The target is GTP cyclohydrolase III from Pyrobaculum islandicum.

Target sequence: MHGIAVIELKGYREWTESLGPRREHIIQQIQAKLHATLWKSFTTVGALPHHFRYDFFIALVNNISSAAVESAVAKIARHSPVPIDFCIGTGDTPYSAYLNCRGKEVEATSFSIVAHMDIVNSTKTTKLNGPLDVYSHIVRLIDTLLDVCKEYGCLVFYLGGDNTALFLPTPDVINEIVRNIDTRVRVGVGVAKKPYNAFVKATRGLDYLRSTNREGIKIVK

Starting minibinder: GDDDDDDDDDDDEERDAQMVAIARQYFQQIAQLLRNGDDDEGFDQAWQLLQQFFRIQDAVDEADWRR

This is the structural model for those sequences.
Amino acid sequence: MHGIAVIELKGYREWTESLGPRREHIIQQIQAKLHATLWKSFTTVGALPHHFRYDFFIALVNNISSAAVESAVAKIARHSPVPIDFCIGTGDTPYSAYLNCRGKEVEATSFSIVAHMDIVNSTKTTKLNGPLDVYSHIVRLIDTLLDVCKEYGCLVFYLGGDNTALFLPTPDVINEIVRNIDTRVRVGVGVAKKPYNAFVKATRGLDYLRSTNREGIKIVK
Amino acid sequence: GDDDDDDDDDDDEERDAQMVAIARQYFQQIAQLLRNGDDDEGFDQAWQLLQQFFRIQDAVDEADWRR
Repeated sequence: MHGIAVIELKGYREWTESLGPRREHIIQQIQAKLHATLWKSFTTVGALPHHFRYDFFIALVNNISSAAVESAVAKIARHSPVPIDFCIGTGDTPYSAYLNCRGKEVEATSFSIVAHMDIVNSTKTTKLNGPLDVYSHIVRLIDTLLDVCKEYGCLVFYLGGDNTALFLPTPDVINEIVRNIDTRVRVGVGVAKKPYNAFVKATRGLDYLRSTNREGIKIVK
Repeated sequence: GDDDDDDDDDDDEERDAQMVAIARQYFQQIAQLLRNGDDDEGFDQAWQLLQQFFRIQDAVDEADWRR
């Protein structure tokens, strides 16, 4: 069983809309600080978080104690302009765990499986076609990945540049994901008890492919 | 003592609640400055208040990491 925490900034949209039209420079800084605090507090307890709407955050919490998740959420609350709340879901897949979000107890004990993906030849393509063209390609890839991940029970998040992270139900699901996209990619897949260590292993796999100028999939257990 | 580990959670909760109250005070003031007008003085004041809040948060975060 996989575990997902969903954190909500209650009333955040209404709060930002109340600030008048000269708000964006403030909003962007608040959101950057919240994102930094999110990553610091959740990775400190071994979880793996990301934003997906600036009024919601998400984290993979397999094998993380309920008290540790609650403590990490409390750190986010210290940086929030509005009250926050959270729920934890459990499911056969990360996606179903997200859908089942309702309690505050972590019951998930499956090994965490995380993928770290980038695009083959992204730097070369940026030099030839410009960075906006590569950005457009990444946006289309994310759109495709969202549909494919929903089908296979995964969650996907944009990390910046040409990089994404995926929360997987099993390591072999990555083969189905890569088969269903027409972009040439490199993917490291990490397997570990705690989510952040799985991500570190995924990054090791990706860096191995980068350093050896290979594409495809590298699994690190 | 032997009981120090048992009491740490209560102290953390109290400090977290205090910092939430401080955050609300800062964000309420920032929001008021932005709502009262769309001029350079209000903009500069909201920005400066946000930087002060971030400095407080950085100090608290650093103390937490040392514990």

All structures and binding outcomes here are computed predictions, not laboratory measurements.

Problem 1. The first design carries A31R, W47M and D61E. In the starting binder, our initial reference, A31 grazes target W15 and L19, W47 rests on target H25 and Q29, and D61 bonds with target R78 and H79. Which design should bind more tightly?

Solution. The reference, by prediction. R31 hydrogen-bonds to target S18, M47 meets target H25 and I26, and E61 trades target R78 for K40. Binder R35 loses a hydrogen bond to target S18. These rearrangements may cost more than they add.

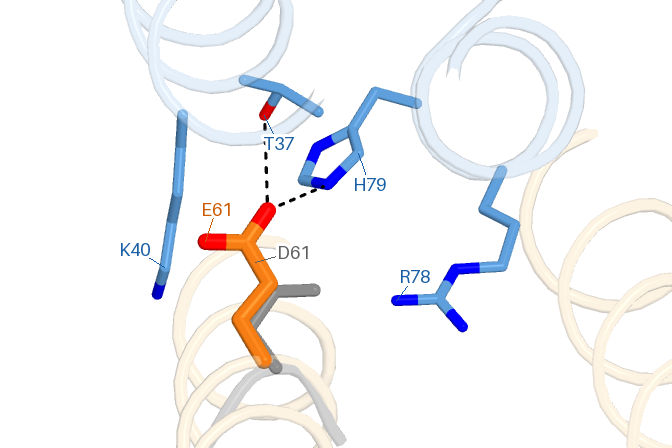
D61E beside target T37, K40, R78 and H79, with the old side chain gray, the new orange and target residues blue. Only one of the repeated predictions is pictured each time, with dashes for its possible hydrogen bonds; the text counts only contacts that most of the models share.

Problem 2. Binder D12 has no stable partner, V20 lies against target A77 and R78, and Q57 hydrogen-bonds to target H79 and the R78 backbone. Are D12Q, V20I and Q57S together harmful or helpful?

Solution. Slightly helpful, as modelled, and this becomes the reference. I20 keeps both partners, while Q12 and S57 only brush the target. Isoleucine may fill its space better, though its contribution is not isolated.

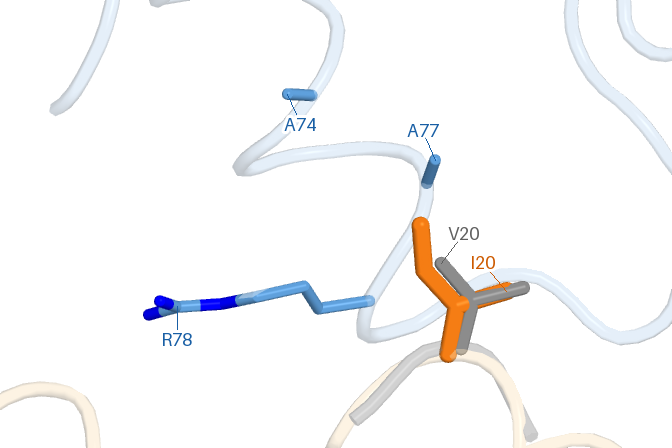
V20I beside target A74, A77 and R78.

Problem 3. How would you characterise the impact of Q18E, F53H and W65E on the bound state? Binder Q18 makes no lasting contact, F53 touches target H79, and W65 touches target K40.

Solution. It is predicted to be destabilised. H53 hydrogen-bonds to the target R78 backbone and E65 pairs with target K40, but binder D16, I20 and F54 lose some packing. The polar gains apparently fail to compensate.

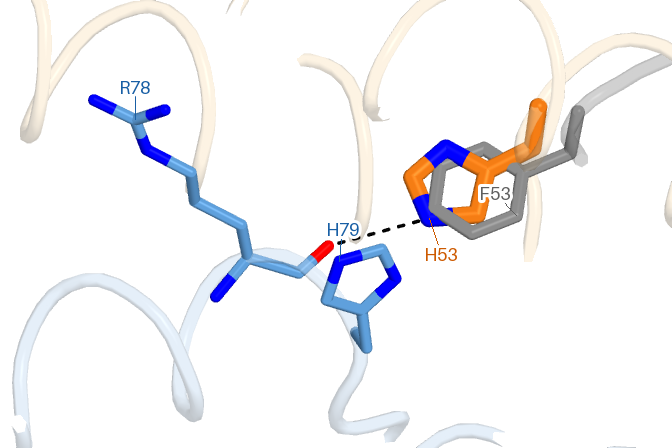
F53H near target R78 and H79.

Problem 4. Binder Q12 skims target K75 and R78, D16 forms salt bridges with both, and L34 nestles against target L19 and I26. Do Q12E, D16W and L34Q leave the target bound more firmly?

Solution. No, far less firmly in the prediction. No reliable bound arrangement emerges, so new contacts cannot be assigned. Removing both a charged and a hydrophobic anchor from helix 1 is a plausible cause.

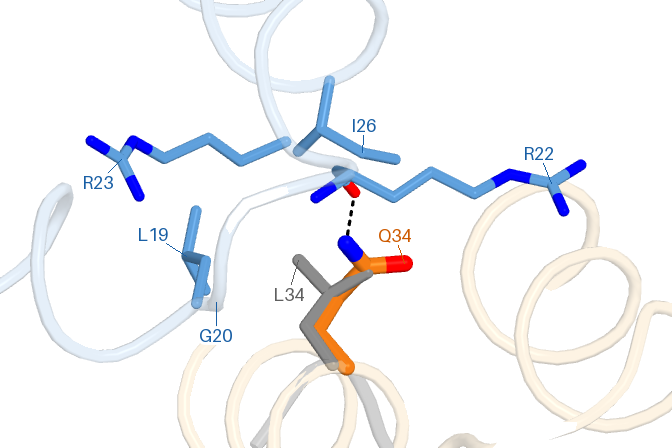
L34Q near target L19, R22 and I26.

Problem 5. Binder D40, at the start of helix 2, forms a salt bridge with target R22. Explain what D40Y does to binding.

Solution. It impairs predicted binding. Y40 finds no stable partner, and binder D16 and M19 lose contacts with target R78. The arginine at target position 22 probably favors a nearby negative charge, which tyrosine cannot supply.

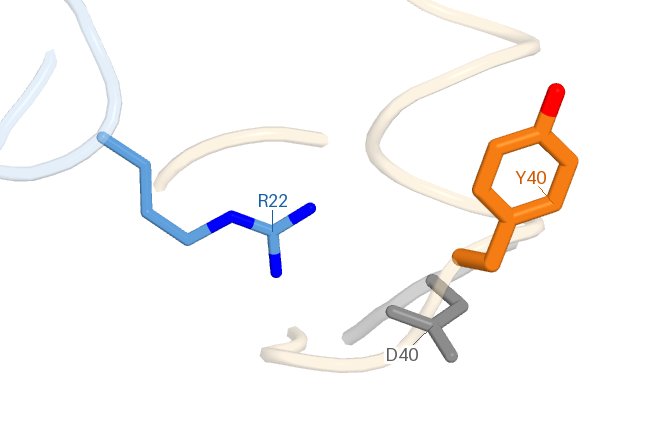
D40Y beside target R22.

Problem 6. Binder E13 has no regular partner, S57 brushes target K33 and H79, and W65 leans on target K40. Compare the E13A, S57A, W65E design with the reference: which binds more tightly?

Solution. The reference is predicted to. A57 sits against target H79 and E65 pairs with target K40, but binder L50 and F54 lose their packing against target Q29, which may outweigh those gains.

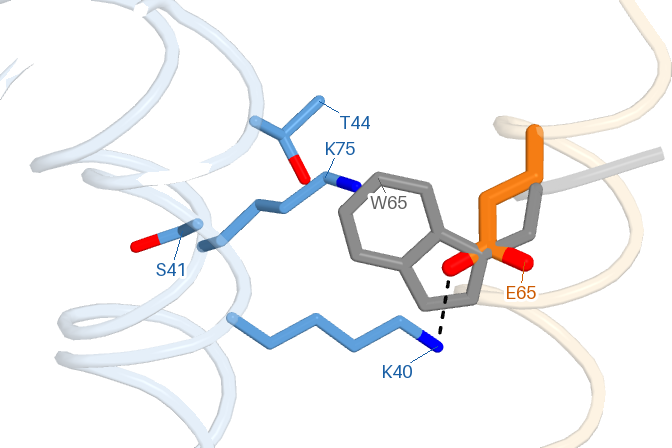
W65E near target K40, T44 and K75.

Problem 7. Binder F43 lies against target R22 and H25. Is F43N harmful or helpful to the complex?

Solution. Neither; the computed effect is roughly neutral, and F43 stays. N43 hydrogen-bonds to target R22 and, through its backbone, to target H25. Polar contacts seem able to replace aromatic packing here.

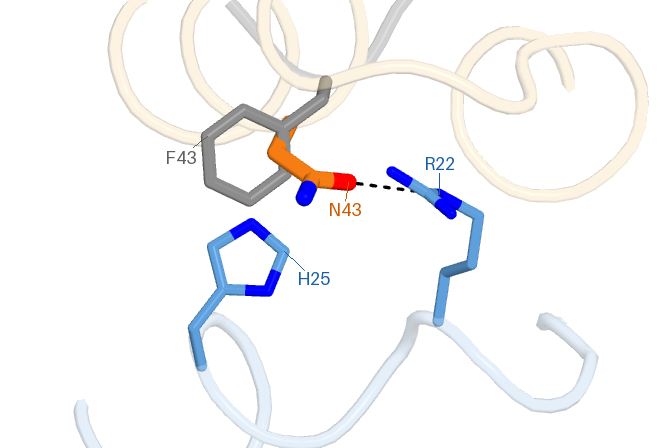
F43N beside target R22 and H25.

Problem 8. Binder W47, in helix 2, rests on target H25 and Q29. How does W47M alone affect the bound state?

Solution. The modelled complex is slightly stabilised, and M47 joins the reference. It contacts target H25 and I26, while binder D38 gains a salt bridge with target R22. Flexible methionine may reach the hydrophobic isoleucine more easily. The first design's setback therefore probably involves its other mutations.

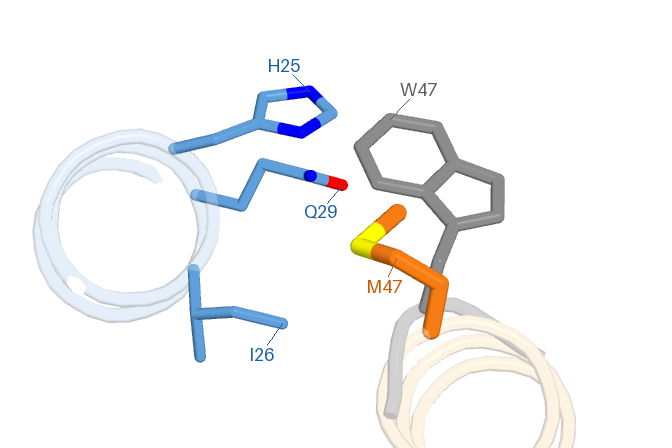
W47M among target H25, I26 and Q29.

Problem 9. Binder S57 now only grazes target H79. Does restoring glutamine with S57Q hold the target more firmly?

Solution. No, about as firmly by prediction, so S57 stays. Q57 settles against target H79, but binder F53 and D61 lose interactions with that histidine. Gains and losses may cancel.

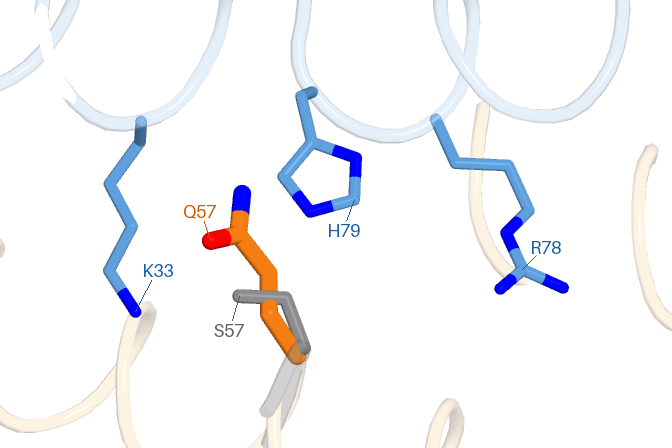
S57Q near target K33, R78 and H79.

Problem 10. Binder F43 currently touches target R22, H25 and I26, D44 lacks a stable partner, and V60 skims target R78. Explain what F43H, D44N and V60A do to binding.

Solution. They greatly enhance predicted binding, and all three enter the reference. H43 keeps only target R22, N44 remains unengaged, and A60 still skims target R78. Binder D38 gains packing against target R22, and binder D64 a salt bridge with target K75. These modest changes do not explain so large a gain or single out one mutation.

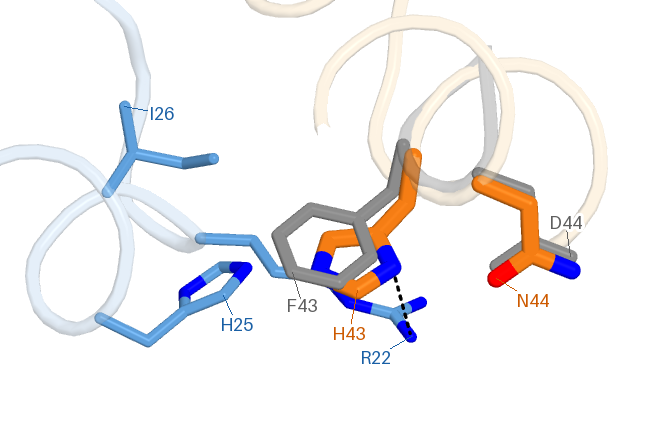
F43H and D44N near target R22, H25 and I26.

Problem 11. Binder A31 sits against target W15, S57 brushes target H79, and D64 pairs with target K75 and R78. Which binds more tightly, the reference or a design with A31I, S57Q and D64W?

Solution. The reference, by a wide predicted margin. I31 still touches target W15, but binder R35 loses its hydrogen bonds to target S18. W64 lies against target K75 without either salt bridge. Since S57Q alone is neutral on an earlier reference, bulk at 31 or lost charge at 64 is the likelier cause.

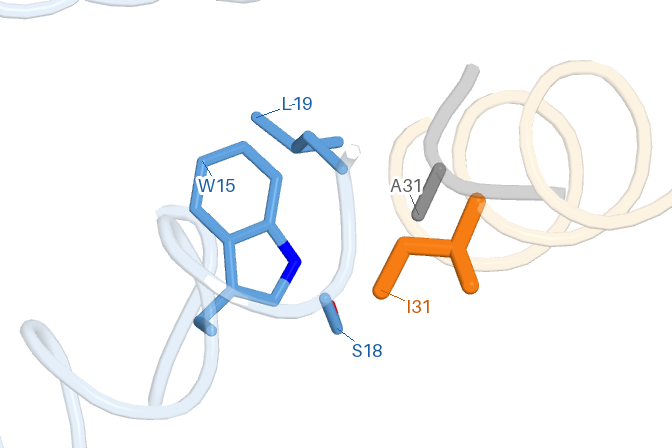
A31I beside target W15, S18 and L19.

Problem 12. Binder A31 contacts target W15, D40 pairs with target R22, and W65 rests on target K40. Are A31L, D40E and W65Q harmful or helpful?

Solution. Very harmful, as computed. L31 shifts to target S18 and L19, and binder R35 loses its hold on that serine, again suggesting crowding. E40 loses the salt bridge despite keeping the charge, so length may matter too. Q65 still touches target K40.

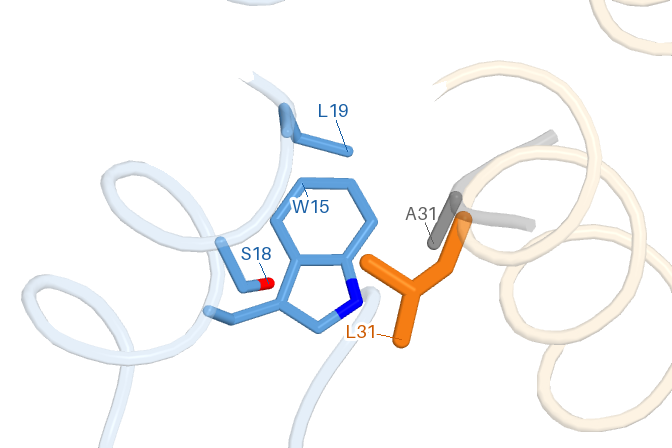
A31L beside target W15, S18 and L19.

Problem 13. Binder D16, in helix 1, forms salt bridges with target K75 and R78. How would you characterise the impact of D16Y on the bound state?

Solution. It is strongly destabilised in the prediction. Y16 lies against target A74, K75 and R78, but both salt bridges vanish, as does the one from binder D64 to target K75. Aromatic packing appears a poor substitute for charge at this basic patch.

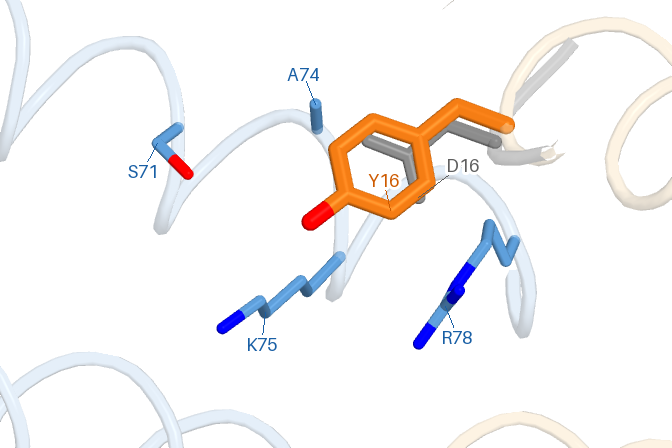
D16Y near target A74, K75 and R78.

Problem 14. Binder D2 has no lasting contact, H43 touches target R22, and W65 touches target K40. Do D2G, H43Y and W65E leave the target bound more firmly?

Solution. No, about as firmly as modelled, so the reference stands. Y43 adds packing against target H25 and I26 and hydrogen-bonds to the histidine, while E65 pairs with target K40. Binder M47 loses target I26 and binder D38 loses packing against target R22, perhaps offsetting the gains.

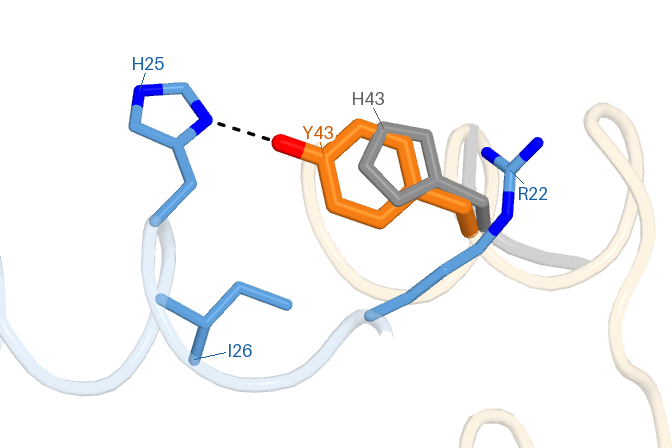
H43Y beside target R22, H25 and I26.

Problem 15. Binder I20 lies against target A77 and R78, D39 grazes target R22, and F54 rests on target Q29 and K33. Explain what I20E, D39E and F54Q do to binding.

Solution. They are expected to impair it. E20 keeps only target A77, forming no salt bridge with the neighboring arginine. Q54 merely brushes its partners, and E39 remains marginal. Lost nonpolar packing is the likely cost.

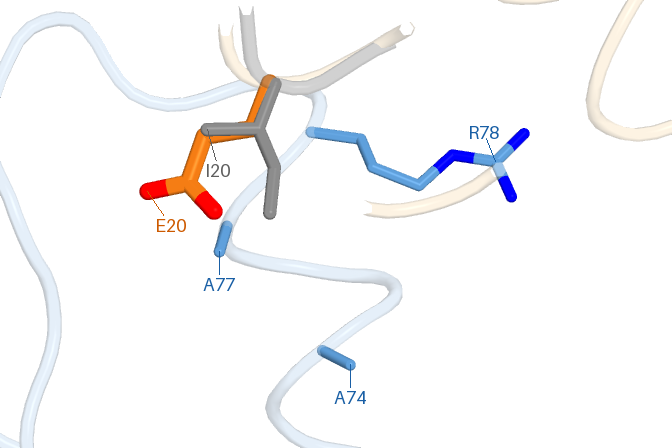
I20E beside target A74, A77 and R78.

Problem 16. Binder H43 touches target R22, D64 pairs with target K75 and R78, and W65 leans on target K40. Compare the H43F, D64Y, W65K design with the reference: which binds more tightly?

Solution. The reference is predicted to bind far more tightly. F43 regains target H25 and I26, but Y64 only lies against target R78, and K65 places a positive charge near target K40. Poorer electrostatics probably contribute, and removing H43 may too.

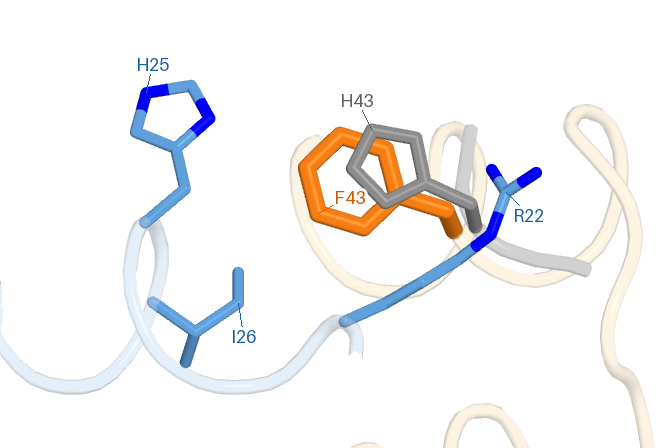
H43F beside target R22, H25 and I26.

The best design comes from Problem 10. It carries D12Q, V20I, F43H, D44N, W47M, Q57S and V60A, and is predicted to bind far better than the start.

Final sequence: GDDDDDDDDDDQEERDAQMIAIARQYFQQIAQLLRNGDDDEGHNQAMQLLQQFFRISDAADEADWRR

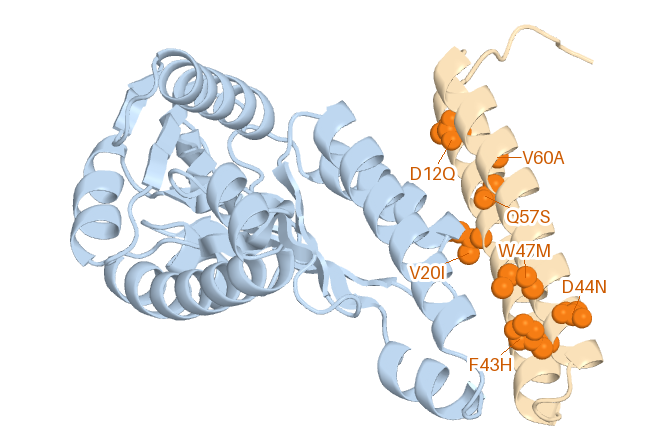
The final complex, with the target pale blue, the binder pale orange and side chains that differ from the start as orange spheres.

The predictions favor a binder that meets this target's basic residues with aspartates: D16 and D64 at target K75 and R78, and D40 at target R22. Single mutations support D16 and D40, while the evidence for D64 comes from combinations. Binder D58 and D61 add salt bridges with target K33 and R78, respectively.

They also favor nonpolar packing from binder I20, L34, M47, F53 and F54, although only position 47 is tested alone. Binder F27, never mutated, contacts target W15, I30 and P81. A small A31 appears to leave room for binder R35 to hydrogen-bond with target S18. Binder position 57 accepts serine or glutamine, and position 43 accepts polar or aromatic side chains, with histidine part of the best combination.

The predictions argue against replacing the anchoring aspartates with aromatics. Less certainly, because these changes come in combinations, they disfavor enlarging binder A31, lengthening D40 or D61, making the nonpolar contacts polar, and placing a lysine beside target K40.